# Substitutions in a minibinder against a Thermoleophilia SRPBCC family protein

Target sequence: MAEWELSVEVAVPPDQAWELVGDPVGVPRWFPKYVSASLDGAMRTLVRDDGGELVEELLERDDARRHYAYAVVSGAPVASHRASFEVQAVGDGSRIVWWTRTEPQDPAVDMESRLRPGQEAGLERMKAVLEGTLTSE

Starting binder, 65 residues: MKKQVYLSDKFKRRLKKYAKLRKKGELTPKGEKLIKVFLNIAKKNEKIIRQMKKFKKIFLELLKQ

This is the structural model for those sequences.
Amino acid sequence: MAEWELSVEVAVPPDQAWELVGDPVGVPRWFPKYVSASLDGAMRTLVRDDGGELVEELLERDDARRHYAYAVVSGAPVASHRASFEVQAVGDGSRIVWWTRTEPQDPAVDMESRLRPGQEAGLERMKAVLEGTLTSE
Amino acid sequence: MKKQVYLSDKFKRRLKKYAKLRKKGELTPKGEKLIKVFLNIAKKNEKIIRQMKKFKKIFLELLKQ
């Protein structure tokens, strides 16, 4: 089982950052491997351009804390996978925090090493979108 | 509970490109696969996608298989 936390600081107020981070179907705006996101009740489906699906369950959400959690249901090689996003106030800006706790289905797999680079790129893309340095193409 | 669907801007642009290529008889295997991905999403979310003004034209073109 692996557990880690990644963060990025962004030069926008927390509620503005939360409009992006806290939108559960907005994932393709900052995570370009997904072409589509859908939400039906608590069930989120993310679709890649090859048609592969990641199905997740949204767990808890607290807009006052700017926090939501989710877990993988299917579509990844994990025995368990839970994560959360939180947006914290830092000065006049914000910190976006992405917590992950996962256990690979194959214990020989180093899931943190597999996921961290994409997660870091996703956080940097959130920063670029929020700070207006990335144009949607 | 309200069902929500979001399609990325890049995905929408690629679908528009491949819809035009299909009309010309120039669709590639890559374009065929992407259109198939869209059609599966639309099948599962048809009512919502049909109501999205941004997609009416693209959606109708792609449904004319």

The site centres on an exposed strand, target V35 to D40, flanked by target V25, P28 and R29 and by an acidic patch spanning target V47 to E53. The binder pairs its own strand with this edge through the backbones of Q4, Y6 and S8. F11 on its first helix covers target V35, while R14 and the second helix meet the acidic patch.

All structures and binding outcomes here come from computation, not from experiment. Each variant is built on and compared with the current lead, initially the starting binder. Residues belong to the binder unless labelled as the target's.

## L7Y/S8M/R13L

L7Y/S8M/R13L is predicted to weaken binding greatly, and no reliable pose emerges. Strand residue L7 and first-helix R13 make only marginal contact in the lead, but loop residue S8 forms a backbone hydrogen bond with target V35. Larger side chains at 7 and 8 may crowd the end of the strand pairing.

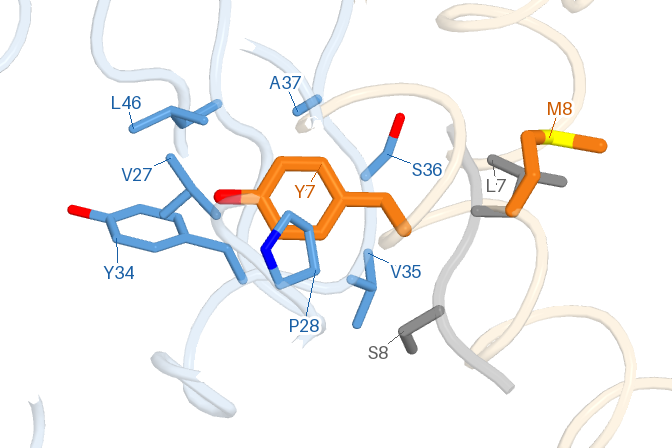
S8M and L7Y, overlaid on the earlier pose near target V35, S36 and A37, with old side chains gray, new ones orange and target residues blue. Here and below, any dashes link polar atoms that lie close in one sampled model; the text counts only contacts that most of the models share.

## I35L/A42G/K47P

With I35L/A42G/K47P, predicted affinity falls. None of these helical positions holds a steady contact before or after. Even so, L34 and V37 lose their packing on target D49 and G51, despite small gains around the binder's strand. Glycine and proline can both destabilize helices, so the effect may pass through the binder's fold.

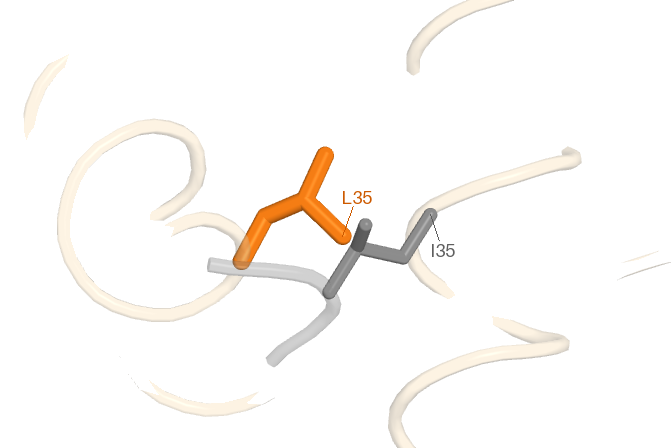
I35L, with no target residue near enough to be drawn.

## Q4M/Y6F/V37N

Q4M/Y6F/V37N is far less likely to bind, by the model, which cannot place it confidently. In the lead, Q4 and Y6 pack on target V25, Y6 also reaches target P28 and R29, and V37 rests on target G51. Losing the tyrosine hydroxyl or making position 37 polar could each matter, but the effects cannot be separated.

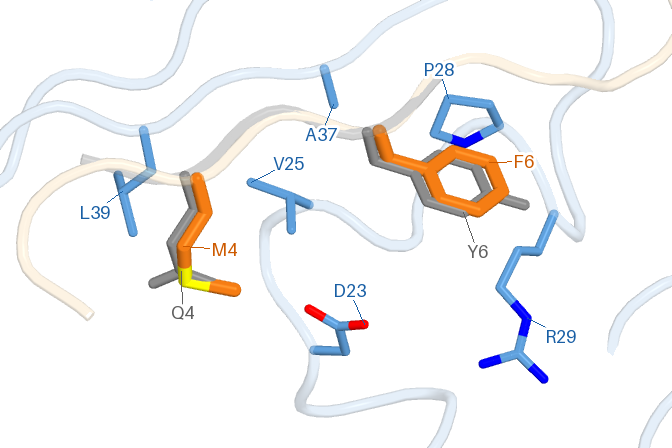
Y6F and Q4M beside target V25, P28, R29 and L39.

## Q4E/K10I/F11Y

Q4E/K10I/F11Y ranks far worse. E4 keeps the backbone bond to target L39 but brings a negative charge close to target D23, a plausible source of repulsion. I10 gives up a faint contact with target E137. Y11 still covers target V35, although L34 comes away from target D49.

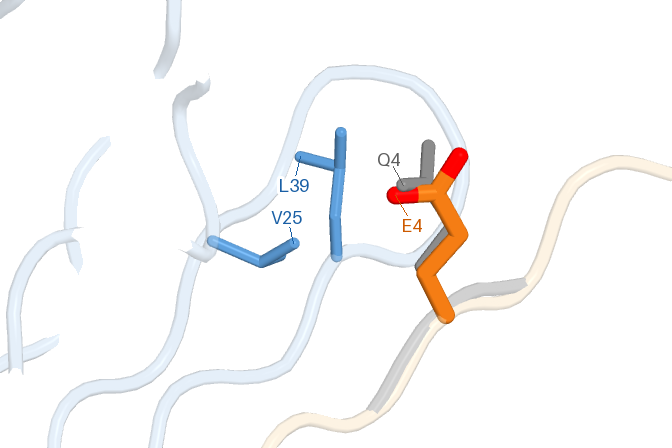
Q4E with target V25 and L39.

## V5M/L7M/F11I

Predicted affinity drops steeply with V5M/L7M/F11I. On the strand, M5 gains packing on target S38 and M7 remains peripheral. I11 still touches target V35, but L34 and I41 lose their packing, and the salt bridge from K44 to target E53 disappears. The smaller, branched residue at 11 may reseat the second helix, and new contacts from S8, R14 and V37 do not compensate.

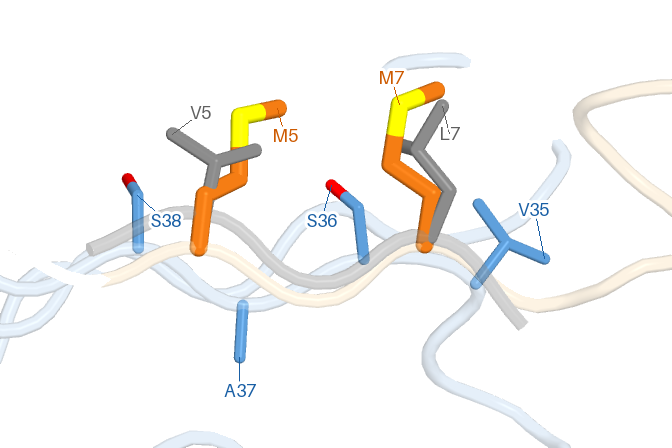
V5M and L7M along target V35 to S38.

## F11N/R13D/I41L

F11N/R13D/I41L is predicted to be very harmful and yields no dependable pose. F11 and I41 normally supply nonpolar packing on target V35 and V47, respectively. Asparagine is a poor chemical match for a valine surface, and aspartate at 13 reverses the charge near target E137. Either could contribute, as could the change of shape at 41.

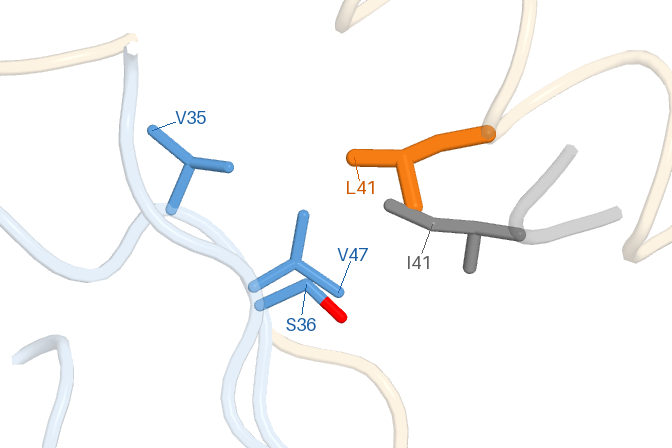
I41L near target V35, S36 and V47.

## V5I/K10R/K12Y

V5I/K10R/K12Y is predicted to strengthen binding greatly and becomes the current lead. I5 packs on target S38, which valine only grazed, and R10 lightly brushes target P32 and E137. Position 12, on the first helix, has no steady contact as lysine or tyrosine. Nearby, D9 gains a backbone hydrogen bond with target E137, the end of the chain, while Y6 loses its bond to target S36. This variant alone cannot show which substitution is responsible.

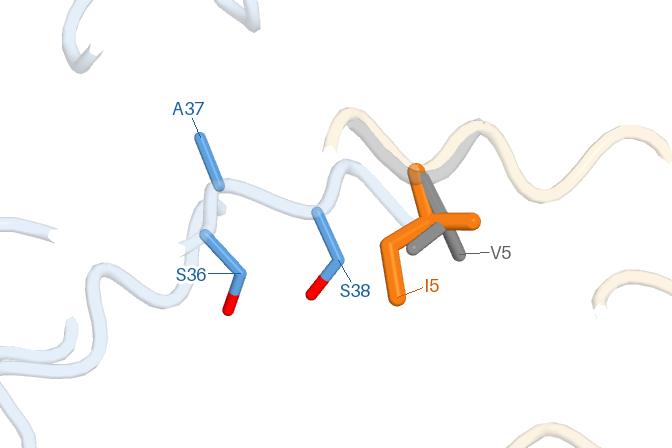
V5I opposite target S36, A37 and S38.

## I5V/L15T/L60E

I5V/L15T/L60E ranks far below the new lead. V5 retreats from target S38, and K3, K33 and L34 lose contact with target D40, D50 and D49, respectively. Positions 15 and 60 have no steady target contact in either form. Replacing their leucines with polar residues may loosen the helical core that supports the interface.

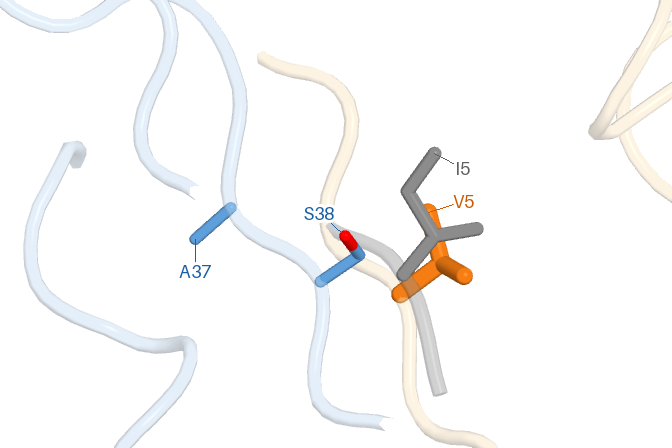
I5V next to target A37 and S38.

## I5N/Y6I/L34K

The model finds I5N/Y6I/L34K much less likely to bind and gives it no convincing pose. The substitutions remove the packing of I5 on target S38, of L34 on target D49, and of the Y6 ring across target V25, P28, R29 and E137. Lysine might seem suited to the acidic patch, but it does not rescue this combination.

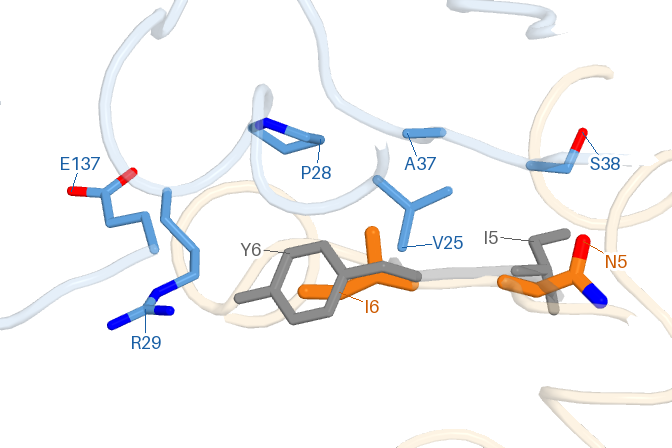
Y6I and I5N among target V25, P28, R29, S38 and E137.

## I5V/L34I/I48E

I5V/L34I/I48E is predicted to weaken binding sharply. V5 keeps the packing on target S38 here, and position 48, on the third helix, stays out of steady contact. I34 sits on target D50 instead of D49, displacing K33 from that contact, and D9 loses its bond to target E137. Branching close to the backbone at 34 may alter how the second helix sits.

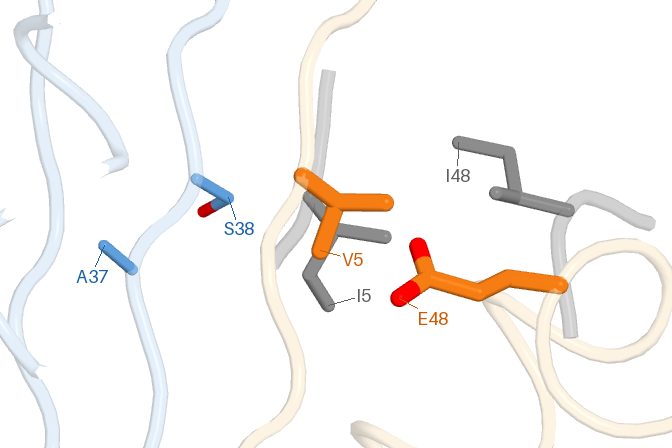
I5V and I48E, with target A37 and S38.

## K3A/R10E/L34F

For K3A/R10E/L34F, predicted affinity falls a long way. A3 no longer reaches target D40. E10 packs on target V35 and F34 spreads over target D49 and G51, but the contacts of D9 with target E137 and K33 with target D50 vanish. Removing positive charge and adding negative charge probably suits this acidic site poorly.

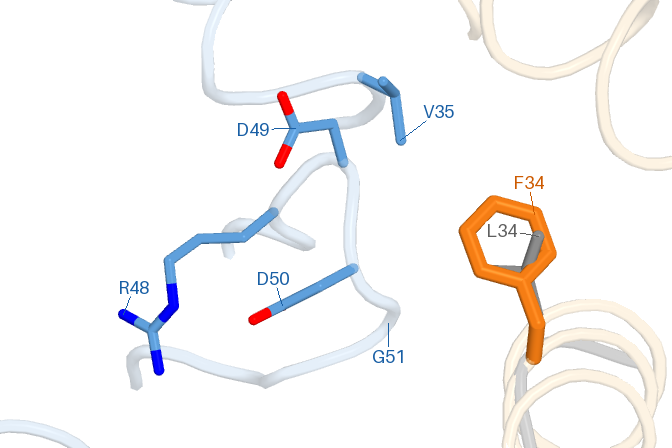
L34F near target V35 and R48 to G51, with the old binder overlaid on the new pose.

## S8L/D9W/R14M

S8L/D9W/R14M is predicted to be severely harmful, leaving the pose unresolved. In the lead, S8 and D9 make backbone bonds to target V35 and E137, and R14 forms a salt bridge with target D49. Methionine cannot make that bridge, and bulky residues may not fit the turn from strand to helix.

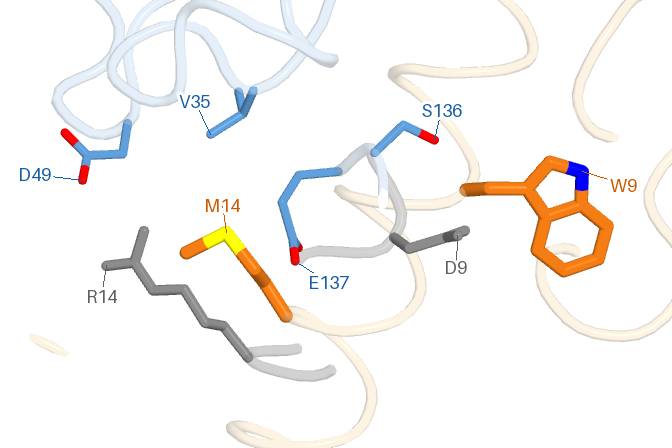
R14M and D9W, overlaid on the earlier pose near target V35, D49, S136 and E137.

## I5V/R10K/K47P

I5V/R10K/K47P leaves predicted affinity essentially unchanged, and the lead stands. V5 only skims the target strand, neither K10 nor P47 has a steady contact, and Y6 regains its bond to target S36. With positions 5 and 10 back to their starting residues, K12Y becomes the likeliest source of the earlier gain, though no direct contact explains it. K47P appears tolerated, which shifts suspicion for its earlier loss toward I35L or A42G.

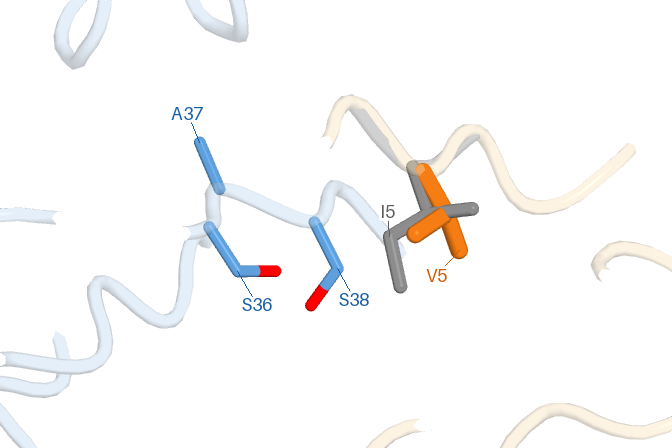
I5V alongside target S36, A37 and S38.

## R10S/F11I/V37I

R10S/F11I/V37I ranks much worse. S10 gains a backbone hydrogen bond to target E137, I11 remains on target V35, and I37 extends from target G51 to D50. L34, however, leaves target D49. That contact also disappears in the earlier F11I and F11Y variants, suggesting that phenylalanine helps position the second helix.

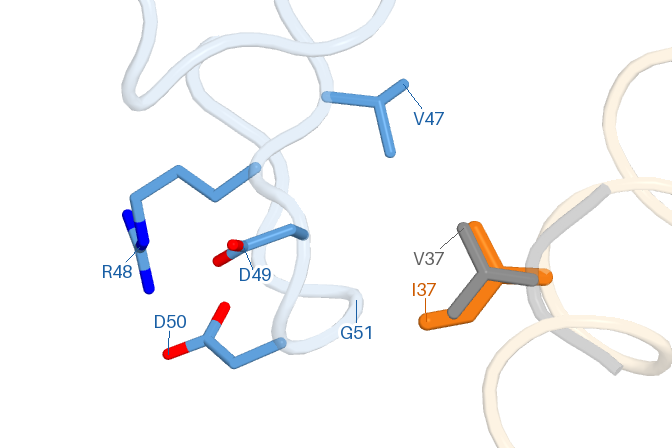
V37I against target V47 to G51.

## K3Q/Y6N/R13N

K3Q/Y6N/R13N is predicted to weaken binding substantially. Q3 still packs on target D40. N6 preserves the strand pairing and hydrogen-bonds to the backbone of target V25, but no longer covers target P28, R29 or E137. N13 loses the salt bridge that R13 makes with target E137 in the lead, and the D9 backbone bond goes too. A new polar contact seems a poor exchange for ring packing and charge pairing.

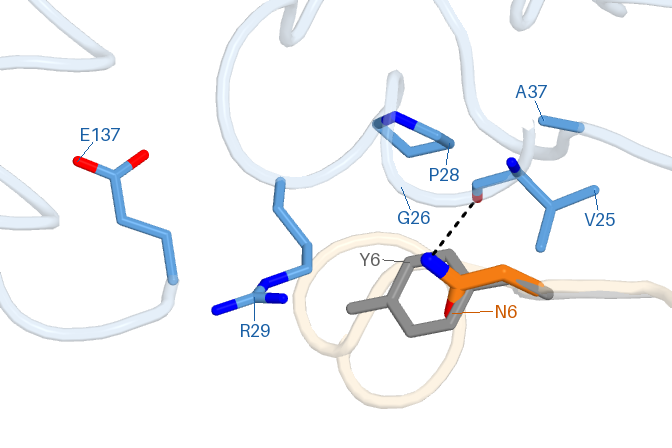
Y6N near target V25, P28, R29, A37 and E137.

## R10K/R14G/L34I

R10K/R14G/L34I is far less likely to bind, by the model. G14 loses the salt bridge with target D49, which K10 takes over. I34 again moves to target D50, and K3, D9 and K33 lose their contacts. The replacement bridge is not enough, perhaps because glycine weakens the first helix or isoleucine shifts the second.

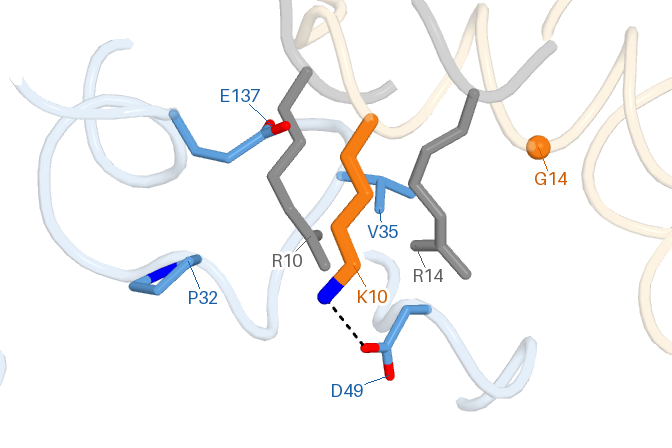
R10K and R14G with target P32, V35, D49 and E137.

## I5V/R10K/A19V

I5V/R10K/A19V is predicted to be harmless but no more helpful, so it is not carried forward. V5 loosens its contact with target S38, K10 packs on target E137, and Y6 recovers its bond to target S36. Position 19, on the first helix, remains off the interface. A second neutral reversion of positions 5 and 10 supports the case for Y12.

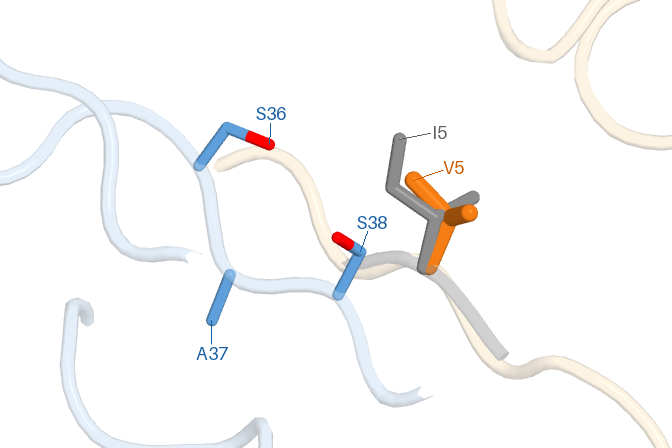
I5V facing target S36, A37 and S38.

## R10S/I48E/F55W

Predicted affinity rises with R10S/I48E/F55W, which becomes the lead. S10 hydrogen-bonds to target E137 through both backbone and side chain, where arginine made only glancing contact, and I41 gains packing on target S36. Positions 48 and 55, on the later helices, make no steady contact before or after. The serine bonds are a plausible explanation, but are not isolated. R10S and I48E each also occur in a much poorer variant, suggesting that their partners there caused the losses.

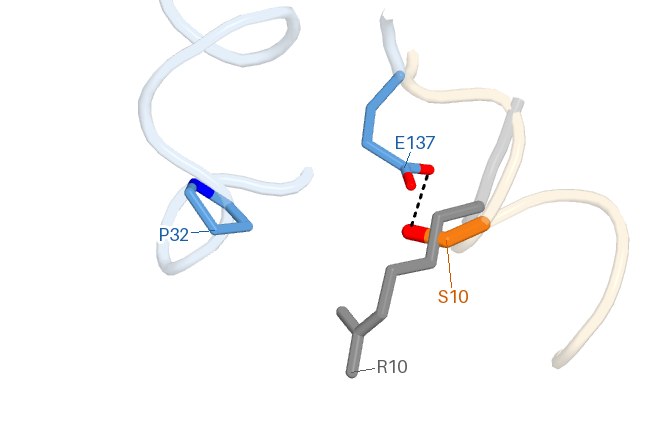
R10S beside target P32 and E137.

## Final design

The best design overall carries V5I/K10S/K12Y/I48E/F55W relative to the start. It ranks far better than the starting binder, and its interface is predicted with confidence.

Final sequence: MKKQIYLSDSFYRRLKKYAKLRKKGELTPKGEKLIKVFLNIAKKNEKEIRQMKKWKKIFLELLKQ

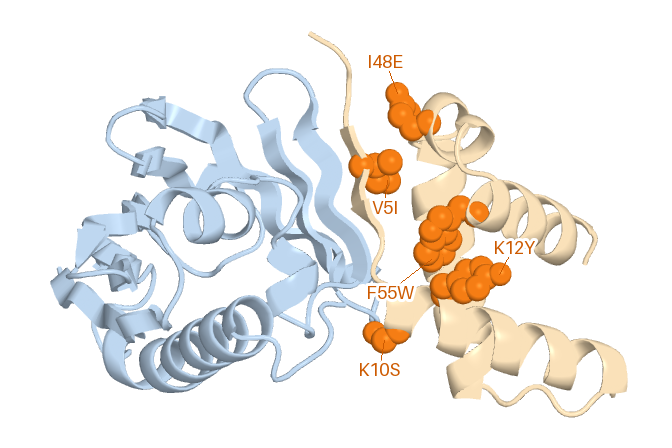
The final complex, with the target pale blue, the binder pale orange and side chains that differ from the start as orange spheres.

## What the predictions favor

The predictions favor a binder strand paired with target L39, A37 and V35 through positions 4, 6 and 8. They favor neutral glutamine at 4, tyrosine at 6 to cover target V25, P28 and R29, and a small serine at 8. Either valine or isoleucine serves at 5. Nonpolar packing comes from F11 on target V35, L34 on target D49, V37 on target G51 and I41 on target V47.

Positive residues complement the acidic rim: R13, R14 and K44 pair with target E137, D49 and E53, while K3 and K33 lie against target D40 and D50. D9 and S10 add hydrogen bonds to target E137. Y12 appears worth keeping despite having no steady target contact.

The changes to avoid are replacing Y6, F11 or L34, even conservatively, adding bulk at 8, removing the interface arginines, placing acidic residues near the target's own, and making likely core leucines polar. Because every variant combines substitutions, these preferences are inferred from combinations rather than established residue by residue.